# Antibody variants against the bacillithiol system protein YtxJ

Our target is the bacillithiol system protein YtxJ: MSYPLNWKSLDTIEEFDRLVETSRDKPALIFKHRPSSPESTHALQTLEADWSISPENLDLYMVDVMKDKDVAEAVTDMAGVINEYPQVLLFADGVTMYDESREMISVKKIKLALKIINRTFKWMETRV

Our starting antibody Fv, numbered sequentially along each chain, is: VH: QVQLQESGPGLVKPSETLSLTCTVSGFSISDFTHHWVRQAPGKGLEWLGVIFASGEAAYNTPFTSRLTISVDTSKNQFSLKLSSVTAADTAVYYCARLKTFAFDHWGQGTLVTVSS VL: EIVLTQSPDFQSVTPKEKVTITCRASQSVDIYLHWYQQKPDQSPKLLIKHTTTLESGIPSRFSGSGSGTDFTLTINSLEAEDAATYYCQQSYSGPYTFGQGTKLEIK

Structure prediction before any mutation:
Amino acid sequence: MSYPLNWKSLDTIEEFDRLVETSRDKPALIFKHRPSSPESTHALQTLEADWSISPENLDLYMVDVMKDKDVAEAVTDMAGVINEYPQVLLFADGVTMYDESREMISVKKIKLALKIINRTFKWMETRV
Amino acid sequence: QVQLQESGPGLVKPSETLSLTCTVSGFSISDFTHHWVRQAPGKGLEWLGVIFASGEAAYNTPFTSRLTISVDTSKNQFSLKLSSVTAADTAVYYCARLKTFAFDHWGQGTLVTVSS
Amino acid sequence: EIVLTQSPDFQSVTPKEKVTITCRASQSVDIYLHWYQQKPDQSPKLLIKHTTTLESGIPSRFSGSGSGTDFTLTINSLEAEDAATYYCQQSYSGPYTFGQGTKLEIK
């Protein structure tokens, strides 16, 4: 059974700042999308077709890179990555933990990144 | 331009505390996790620990009783204190930034010699 | 703790040759295995992240392969400036660990 994904628009810098802060409690994914790009649309469709991550484990956000260029730039500047589309970025504990671009974007890689993040936090909890 | 720079005394007496500071520029320290790695002369790289902007830290097992890593986000700095040092702690100390689970930027390193 | 074992420890190499360095992990690290180059008196430099991804500015003669426990760094046509020590490093599980290093020298 496939589910439609619940993407939340990231339209303002203030919303991005709030996303980074809330990532301290729950990881957040940003999909940087150009709706007029066939490559960007194909990557989004592939992501949605393969999606198997519970909404309890990850919040989903989308940035339209043409409409909201200031938000796309702020995300790129904070993450220290090349500004591309399509591009995904994964935030946890207020920091960028993962990024991937273009044809390399996959649900499998996002799931692995979440696994590593969770292993890191669990390991930190056991250190005194 | 992304830069990390270690600073601190290059000579420390045995049994005393080694103290270093890493100053970052070209990015906000709050946006990444930050790490200390050391290298004894002629030896390999040894990971010491990590600090998050929250102040949470984790240390490699041999160092849990002697090592403290701290952060001062207002100064874009994080620091290392290693207590009860011996000659075995003589090394070049590097600070490094983790991005996407790899260390993409390193400081130039600072040699700390433990000698009486 | 995940132990990374590199092979060889040392290799004397001729320019233009293909060089292969291996890294074996004591447990699976999936793709979270990275390679660094360190020249004398310099800090380490990231070459390859996530097993195969070349870092920006790194020459295409460098490549990485493998997954799980067995990884390889390849230099397809060695150049003189490639004389350095090479380290693998895993970030799959804390504590993070490095291989013991592989020193390449030019004949």
């Amino acid at each position: 059974m496939s589910y439609p994904l619940n993407w939340k628009s990231l339209d303002t810098i203030e919303e991005f700042d709030r996303l980074v802060e809330t990532s301290r409690d729950k990881p957040a994914l940003i999909f940087k999308h150009r709706p007029s790009s066939p490559e960007s649309t194909h990557a989004l469709q592939t992501l949605e077709a393969d999606w198997s991550i519970s909404p309890e484990n990850l919040d989903l956000y989308m940035v339209d890179v043409m409409k909201d260029k200031d938000v796309a730039e702020a995300v790129t500047d904070m993450a220290g990555v090349i500004n591309e589309y399509p591009q995904v970025l994964l935030f946890a504990d207020g920091v960028t933990m993962y990024d991937e671009s273009r044809e390399m974007i996959s649900v499998k890689k996002i799931k692995l990144a979440l696994k590593i993040i969770n292993r890191t936090f669990k390991w930190m909890e056991t250190r005194v | 331009q992304v830069q990390l720079q270690e600073s601190g005394p290059g000579l420390v007496k045995p049994s005393e505390t080694l103290s270093l500071t890493c100053t970052v520029s070209g990015f906000s320290i709050s946006d990444f996790t930050h790490h200390w790695v050391r290298q004894a002369p002629g030896k390999g790289l040894e990971w010491l620990g990590v600090i998050f902007a929250s102040g949470e830290a984790a240390y490699n097992t041999p160092f849990t009783s002697r090592l403290t890593i701290s952060v001062d986000t207002s100064k874009n700095q994080f620091s290392l204190k290693l207590s009860s040092v011996t000659a075995a702690d003589t090394a070049v100390y590097y600070c490094a930034r983790l991005k996407t689970f790899a260390f993409d930027h390193w400081g130039q390193g600072t040699l700390v010699t433990v000698s009486s | 703790e995940i132990v990374l074992t590199q092979s060889p420890d040392f290799q004397s190499v001729t320019p233009k040759e293909k060089v292969t360095i291996t890294c074996r992990a004591s447990q699976s690290v999936d793709i979270y295995l990275h390679w660094y180059q360190q020249k004398p008196d310099q800090s380490p430099k990231l070459l390859i992240k996530h097993t195969t991804t070349l870092e920006s500015g790194i020459p295409s003669r460098f490549s990485g392969s493998g997954s799980g426990t067995d990884f390889t760094l390849t230099i397809n046509s060695l150049e003189a400036e490639d004389a350095a020590t090479y380290y693998c490093q895993q970030s799959y599980s804390g504590p993070y660990t490095f291989g013991q290093g592989t020193k390449l020298e030019i004949k």

Every structure and binding effect described here is computed; none is measured.

## The heavy-chain loops and the target helix around Ile116

Our first candidate combines heavy Asp31→Asn and heavy Phe52→Tyr. The aspartate rests against target Met78, and the phenylalanine against target Asp93, Phe121 and Met124. Predicted binding is about the same, so the starting design remains the template, our name for the best design so far. The asparagine adds hydrogen bonds to the target backbone at Met78 and Thr96, while the tyrosine loses Phe121. Gain and loss may cancel.

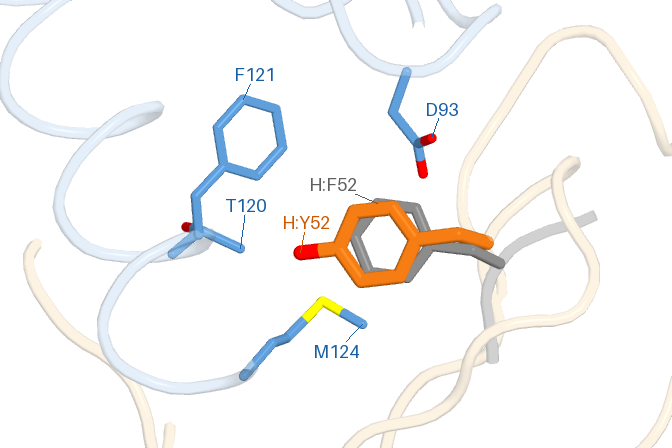
Heavy Phe52→Tyr, with the old side chain gray, the new one orange, and target Asp93, Phe121 and Met124 blue. Throughout, dashed lines are the polar contacts of just the one model drawn; the text goes by what most predictions agree on, which may be fewer bonds.

Now take light Tyr32→Lys, in CDR-L1, where the ring lies on target Leu112 and Ile116. This is predicted to impair binding severely, and no reliable pose emerges. A positive charge probably sits poorly against those hydrophobic side chains.

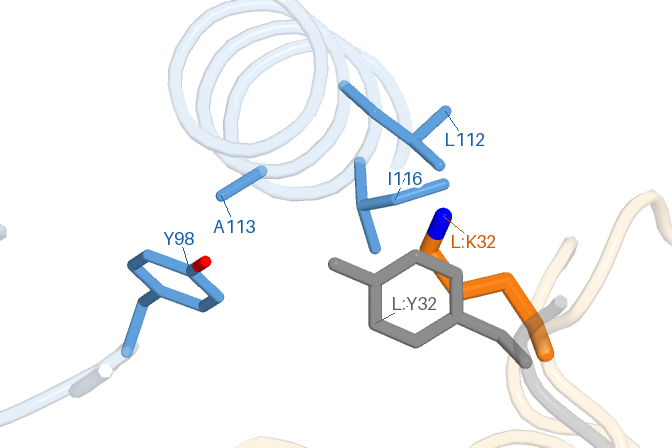
Light Tyr32→Lys, laid onto the template's pose beside target Leu112 and Ile116.

Next we pair heavy Phe101→Gln with light Ser93→Phe. The CDR-H3 phenylalanine contacts target Met97 and Ile116, and the CDR-L3 serine hydrogen-bonds to target Arg119. Together they are predicted to impair binding greatly. The pose is uncertain; lost hydrophobic packing is one possible cause, and crowding by the new ring is another.

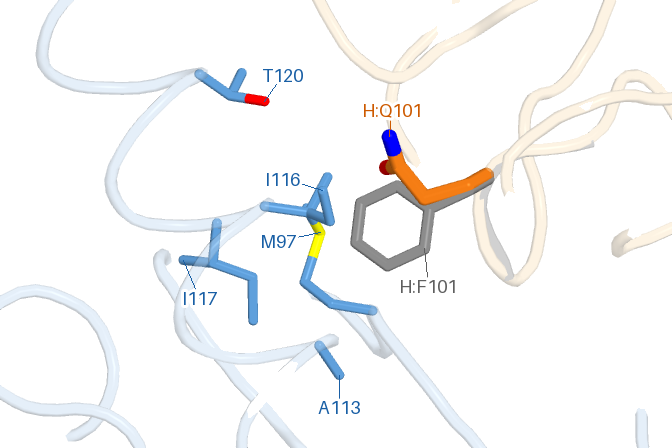
Heavy Phe101→Gln, laid onto the template's pose near target Met97, Ile116 and Ile117.

What about heavy Tyr59→Val with light Pro95→Leu? The tyrosine only grazes target Trp123 and Arg127, while the proline sits against Trp123. The prediction is sharply impaired binding, with no dependable structure to inspect. Removing proline may change the shape of CDR-L3, but we cannot separate the substitutions.

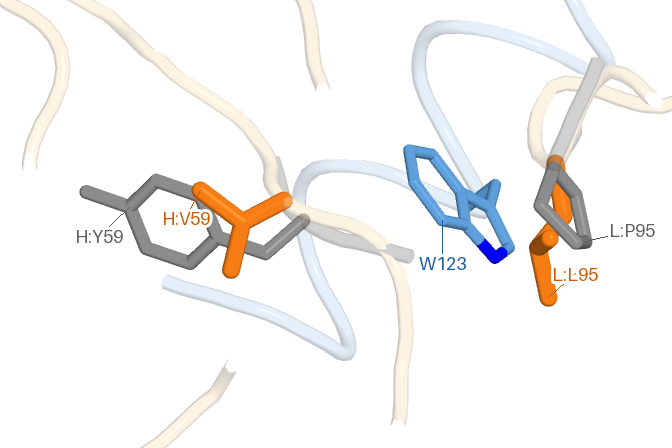
Light Pro95→Leu and heavy Tyr59→Val around target Trp123.

We return to the ring on target Leu112 and Ile116 with light Tyr32→Gln. Predicted binding holds about level, and the template stays. Glutamine keeps the Ile116 contact. Elsewhere, light Tyr92 gains a backbone hydrogen bond to target Arg119, and heavy Thr100 loses its bond to target Asp99. The ring looks dispensable, which suggests that lysine's problem is its charge.

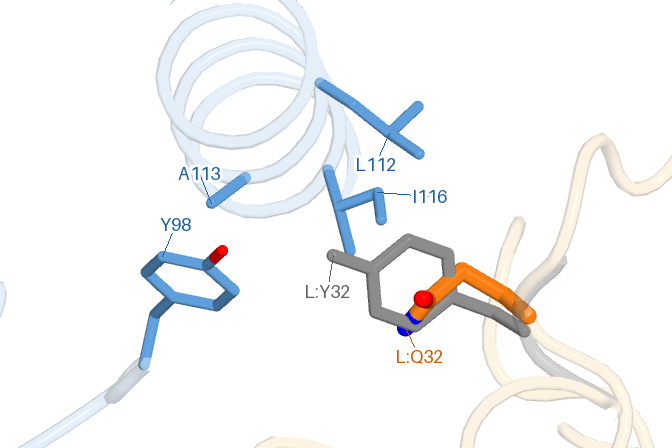
Light Tyr32→Gln beside target Leu112 and Ile116.

## CDR-L3, CDR-H3 and their neighbors

Consider heavy Ser54→Lys with light Tyr92→Lys. The serine hardly reaches target Arg24 and Asp93; the tyrosine hydrogen-bonds to target Lys115 and lies across Ile116 and Arg119. This candidate is predicted to impair binding heavily and cannot be placed with confidence. Each lysine would land near a positive target residue, so repulsion may compound the loss of the ring.

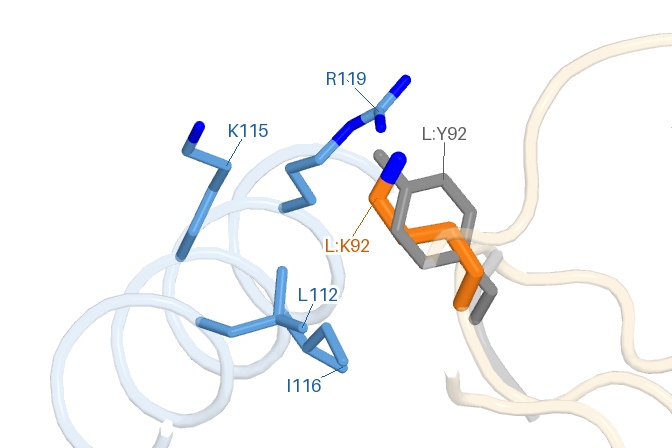
Light Tyr92→Lys with target Lys115, Ile116 and Arg119.

Light Tyr92→Gln and light Pro95→Asn replace that same tyrosine and the proline on target Trp123. The pair is predicted to impair binding greatly, again leaving the pose unresolved. No charge is added here, so lost packing or an altered loop is the likelier explanation.

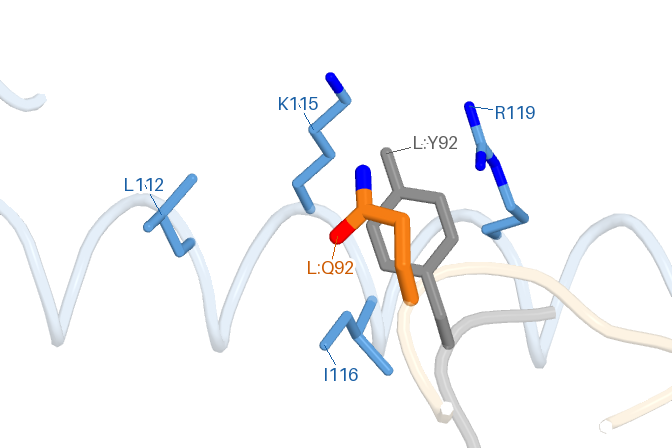
Light Tyr92→Gln near target Leu112, Lys115, Ile116 and Arg119.

Heavy Phe101→Thr changes only the ring that meets target Met97 and Ile116. On its own, it is predicted to impair binding severely. We have no trustworthy pose, but threonine is probably too small and polar to cover this hydrophobic surface. That also fits the earlier glutamine candidate.

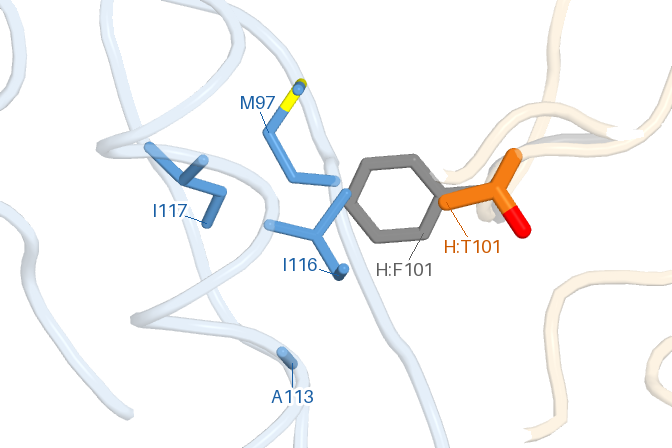
Heavy Phe101→Thr, laid onto the template's pose near target Met97, Ala113, Ile116 and Ile117.

Now try light Gly94→Pro, where the glycine backbone hydrogen-bonds to target Trp123. This substitution is predicted to improve binding greatly, and the candidate becomes the template. Proline trades that bond for packing against target Thr120 and Trp123. Heavy Ala58 now reaches target Arg127, heavy Phe101 reaches target Ile117, and light Tyr92 makes a backbone hydrogen bond to target Arg119. The proline ring likely supplies nonpolar surface while holding the loop in a suitable shape.

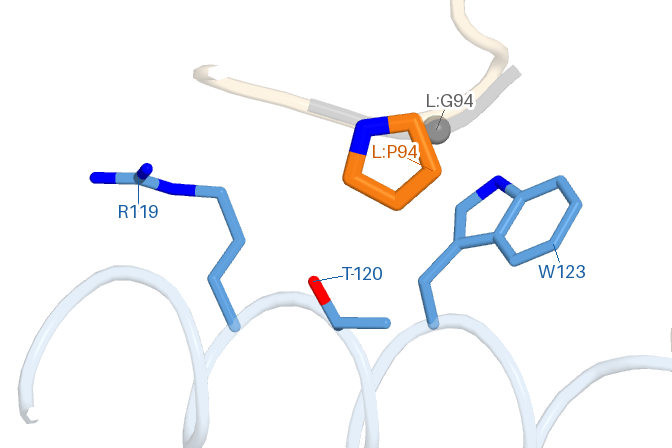
Light Gly94→Pro with target Arg119, Thr120 and Trp123.

## Target Asp93 and the Leu112–Ile116 patch

Heavy Glu56→Asp shortens a CDR-H2 acid lying close to another acid, target Asp93. Binding is predicted to be essentially unchanged, and we keep the template. The like charges remain neighbors, so any repulsion presumably persists.

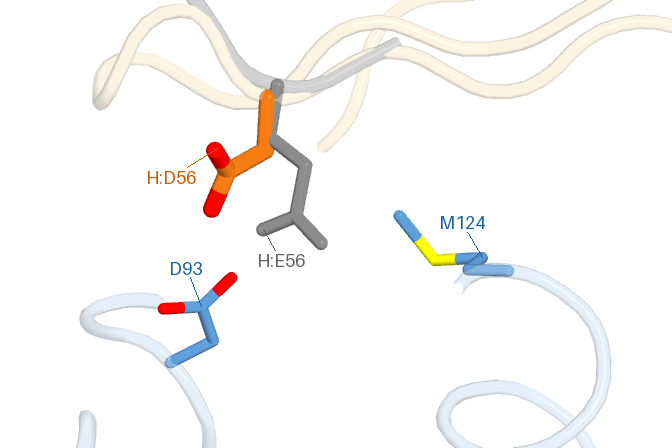
Heavy Glu56→Asp beside target Asp93 and Met124.

Next come light Ser91→Val and light Tyr92→Leu. The serine just brushes target Ile116, while the tyrosine covers Ile116 and Arg119 and hydrogen-bonds to Lys115 and Arg119. These are predicted to impair binding sharply. Leucine retains the packing but loses the hydrogen bonds, and valine still scarcely meets the target. Hydrophobicity alone may be insufficient at light 92, although valine could also disturb the loop.

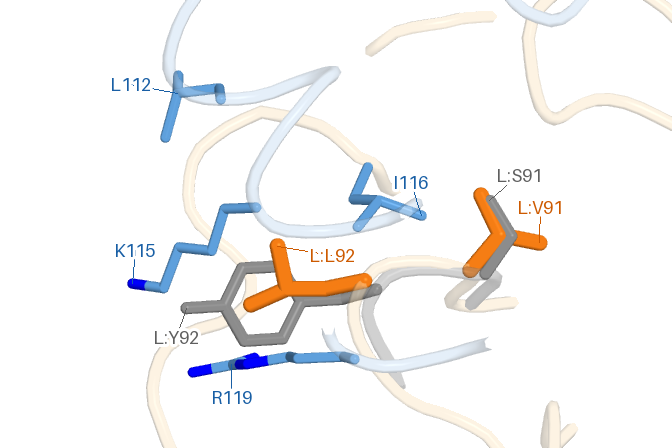
Light Tyr92→Leu and light Ser91→Val near target Lys115, Ile116 and Arg119.

Light Tyr32→Phe and light Ser93→Ala each remove a hydroxyl. The tyrosine lies on target Leu112 and Ile116, and in this template the serine only skims target Arg119. The combination is predicted to impair binding. Both positions keep their contacts, so those do not explain the result. Elsewhere, light Ile31 leaves target Leu112 and heavy Ala58 leaves target Arg127, though heavy Phe101 gains packing.

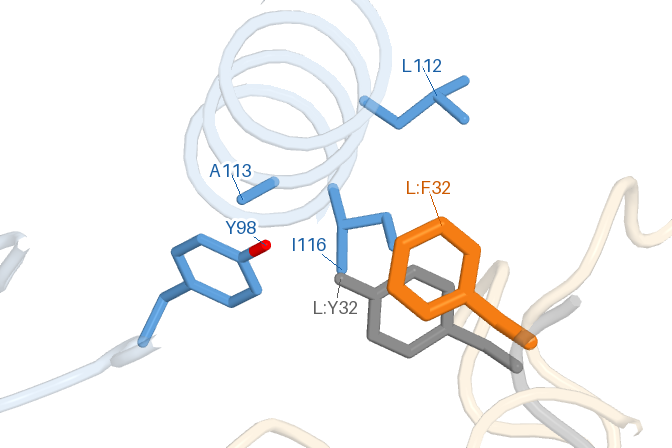
Light Tyr32→Phe with target Tyr98, Leu112 and Ile116.

Now we combine heavy Glu56→Arg, at the acid facing target Asp93, with light Tyr32→Ile, at the ring on target Leu112 and Ile116. This candidate is predicted to improve binding, and both substitutions enter the template. Arginine forms a salt bridge with Asp93 and leans on target Met124, while isoleucine preserves the hydrophobic contacts. Nearby, heavy Phe52 picks up target Val95. Turning repulsion into attraction is a plausible reason, but neither substitution is tested alone.

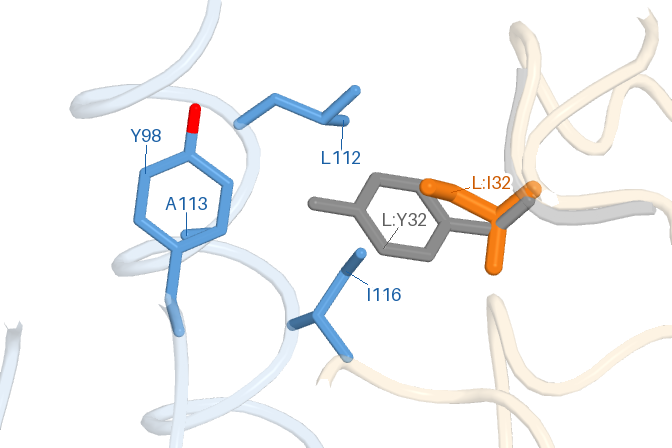
Light Tyr32→Ile beside target Leu112, Ala113 and Ile116.

## The target strand at Tyr98 and the CDR-H2 edge

Take heavy Thr100→Ser with light Tyr96→Ile. The threonine rests on target Tyr98 and hydrogen-bonds to Asp99; the light-chain tyrosine makes only glancing contact with target Thr120. The prediction is improved binding, so both are carried into the template. Serine keeps the threonine's contacts and adds a bond to the Asp99 backbone. Isoleucine makes no lasting target contact, and light Pro95 comes off target Trp123. Serine may fit the strand more closely, or isoleucine may help indirectly.

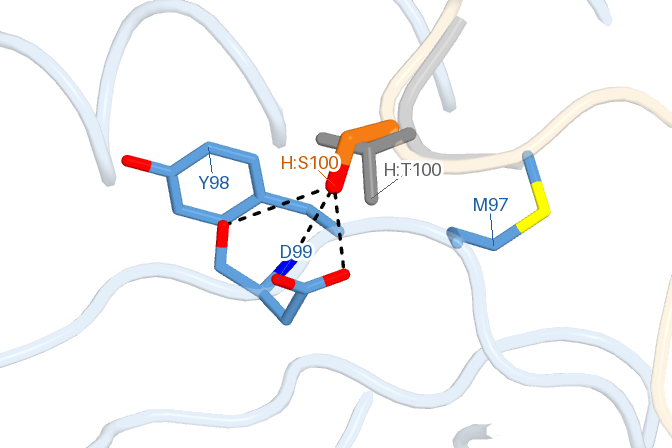
Heavy Thr100→Ser with target Met97, Tyr98 and Asp99.

Heavy Phe52→Ser and heavy Ser100→Tyr remove one ring and add another. The phenylalanine touches target Asp93, Val95, Phe121 and Met124, and the serine holds the strand at Tyr98 and Asp99. This exchange is predicted to impair binding. Heavy Ser52 hydrogen-bonds to Asp93 but gives up the packing, while heavy Tyr100 keeps Tyr98 and loses the Asp99 bonds. Either loss could be responsible.

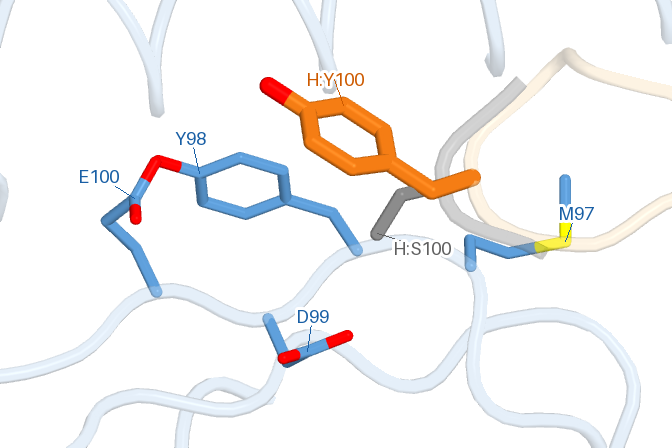
Heavy Ser100→Tyr along target Met97, Tyr98, Asp99 and Glu100.

What happens with heavy Arg56→Glu and light Ser93→Asn? The arginine bridges to target Asp93 and touches Met124; the serine is at the fringe of target Arg119. Predicted binding hardly moves, and the template stands. Glutamate keeps Met124 but restores the like-charge pairing, while asparagine rests on Arg119 and hydrogen-bonds to it. These effects may offset each other, or the salt bridge may matter less than it appears.

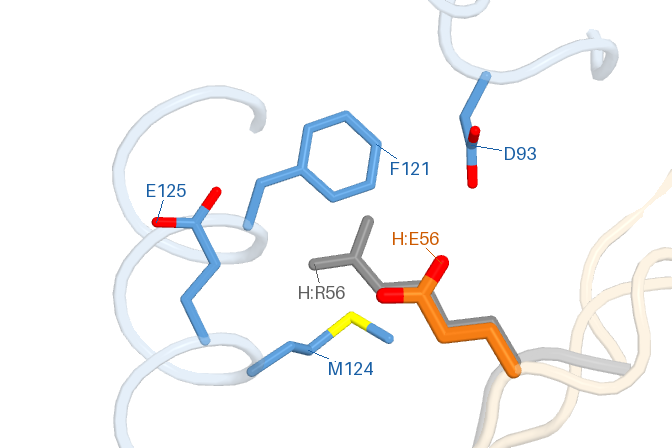
Heavy Arg56→Glu near target Asp93, Phe121 and Met124.

Heavy Ser54→Glu and heavy Ala57→Tyr alter marginal contacts, the serine's with target Arg24 and Asp93 and the alanine's with target Met124. Binding is predicted to stay about the same, so neither is kept. Glutamate forms a salt bridge with Arg24 but also approaches the negative Asp93, and tyrosine hydrogen-bonds to the backbone of target Val128. Repulsion and the cost of shedding water may use up those gains.

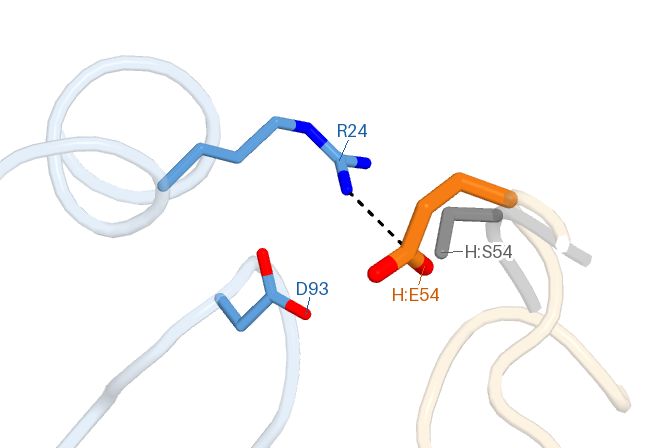
Heavy Ser54→Glu with target Arg24 and Asp93.

## The whole interface

The best design overall carries heavy Glu56→Arg and Thr100→Ser, with light Tyr32→Ile, Gly94→Pro and Tyr96→Ile. Together they are predicted to improve binding greatly over the start, and the interface is modelled with confidence.

Here is its sequence: VH: QVQLQESGPGLVKPSETLSLTCTVSGFSISDFTHHWVRQAPGKGLEWLGVIFASGRAAYNTPFTSRLTISVDTSKNQFSLKLSSVTAADTAVYYCARLKSFAFDHWGQGTLVTVSS VL: EIVLTQSPDFQSVTPKEKVTITCRASQSVDIILHWYQQKPDQSPKLLIKHTTTLESGIPSRFSGSGSGTDFTLTINSLEAEDAATYYCQQSYSPPITFGQGTKLEIK

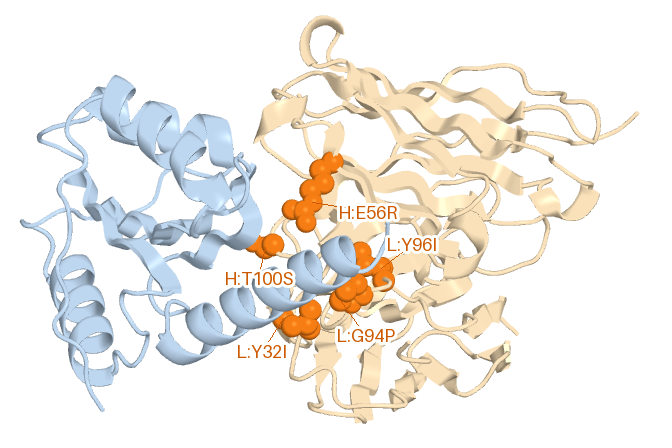
The whole final complex, with the target pale blue, the binder pale orange, and side chains that differ from the start as orange spheres.

So what does YtxJ want from a binder? Along its helix from Leu112 to Trp123, the predictions favor proline at light 94 and phenylalanine at heavy 101, each supported by a single-substitution candidate. They also favor tyrosine at light 92, which both packs and hydrogen-bonds, and an uncharged residue such as isoleucine at light 32.

On the evidence of paired substitutions, they favor a small hydroxyl side chain at heavy 100 for target Asp99, an aromatic ring at heavy 52, and, more tentatively, arginine at heavy 56 opposite target Asp93.

The predictions argue against lysine on the hydrophobic patch at light 32 and against smaller polar residues at heavy 101. They also counsel caution in replacing light Tyr92 or Pro95, since every candidate that does so fares far worse, although each carries another substitution as well.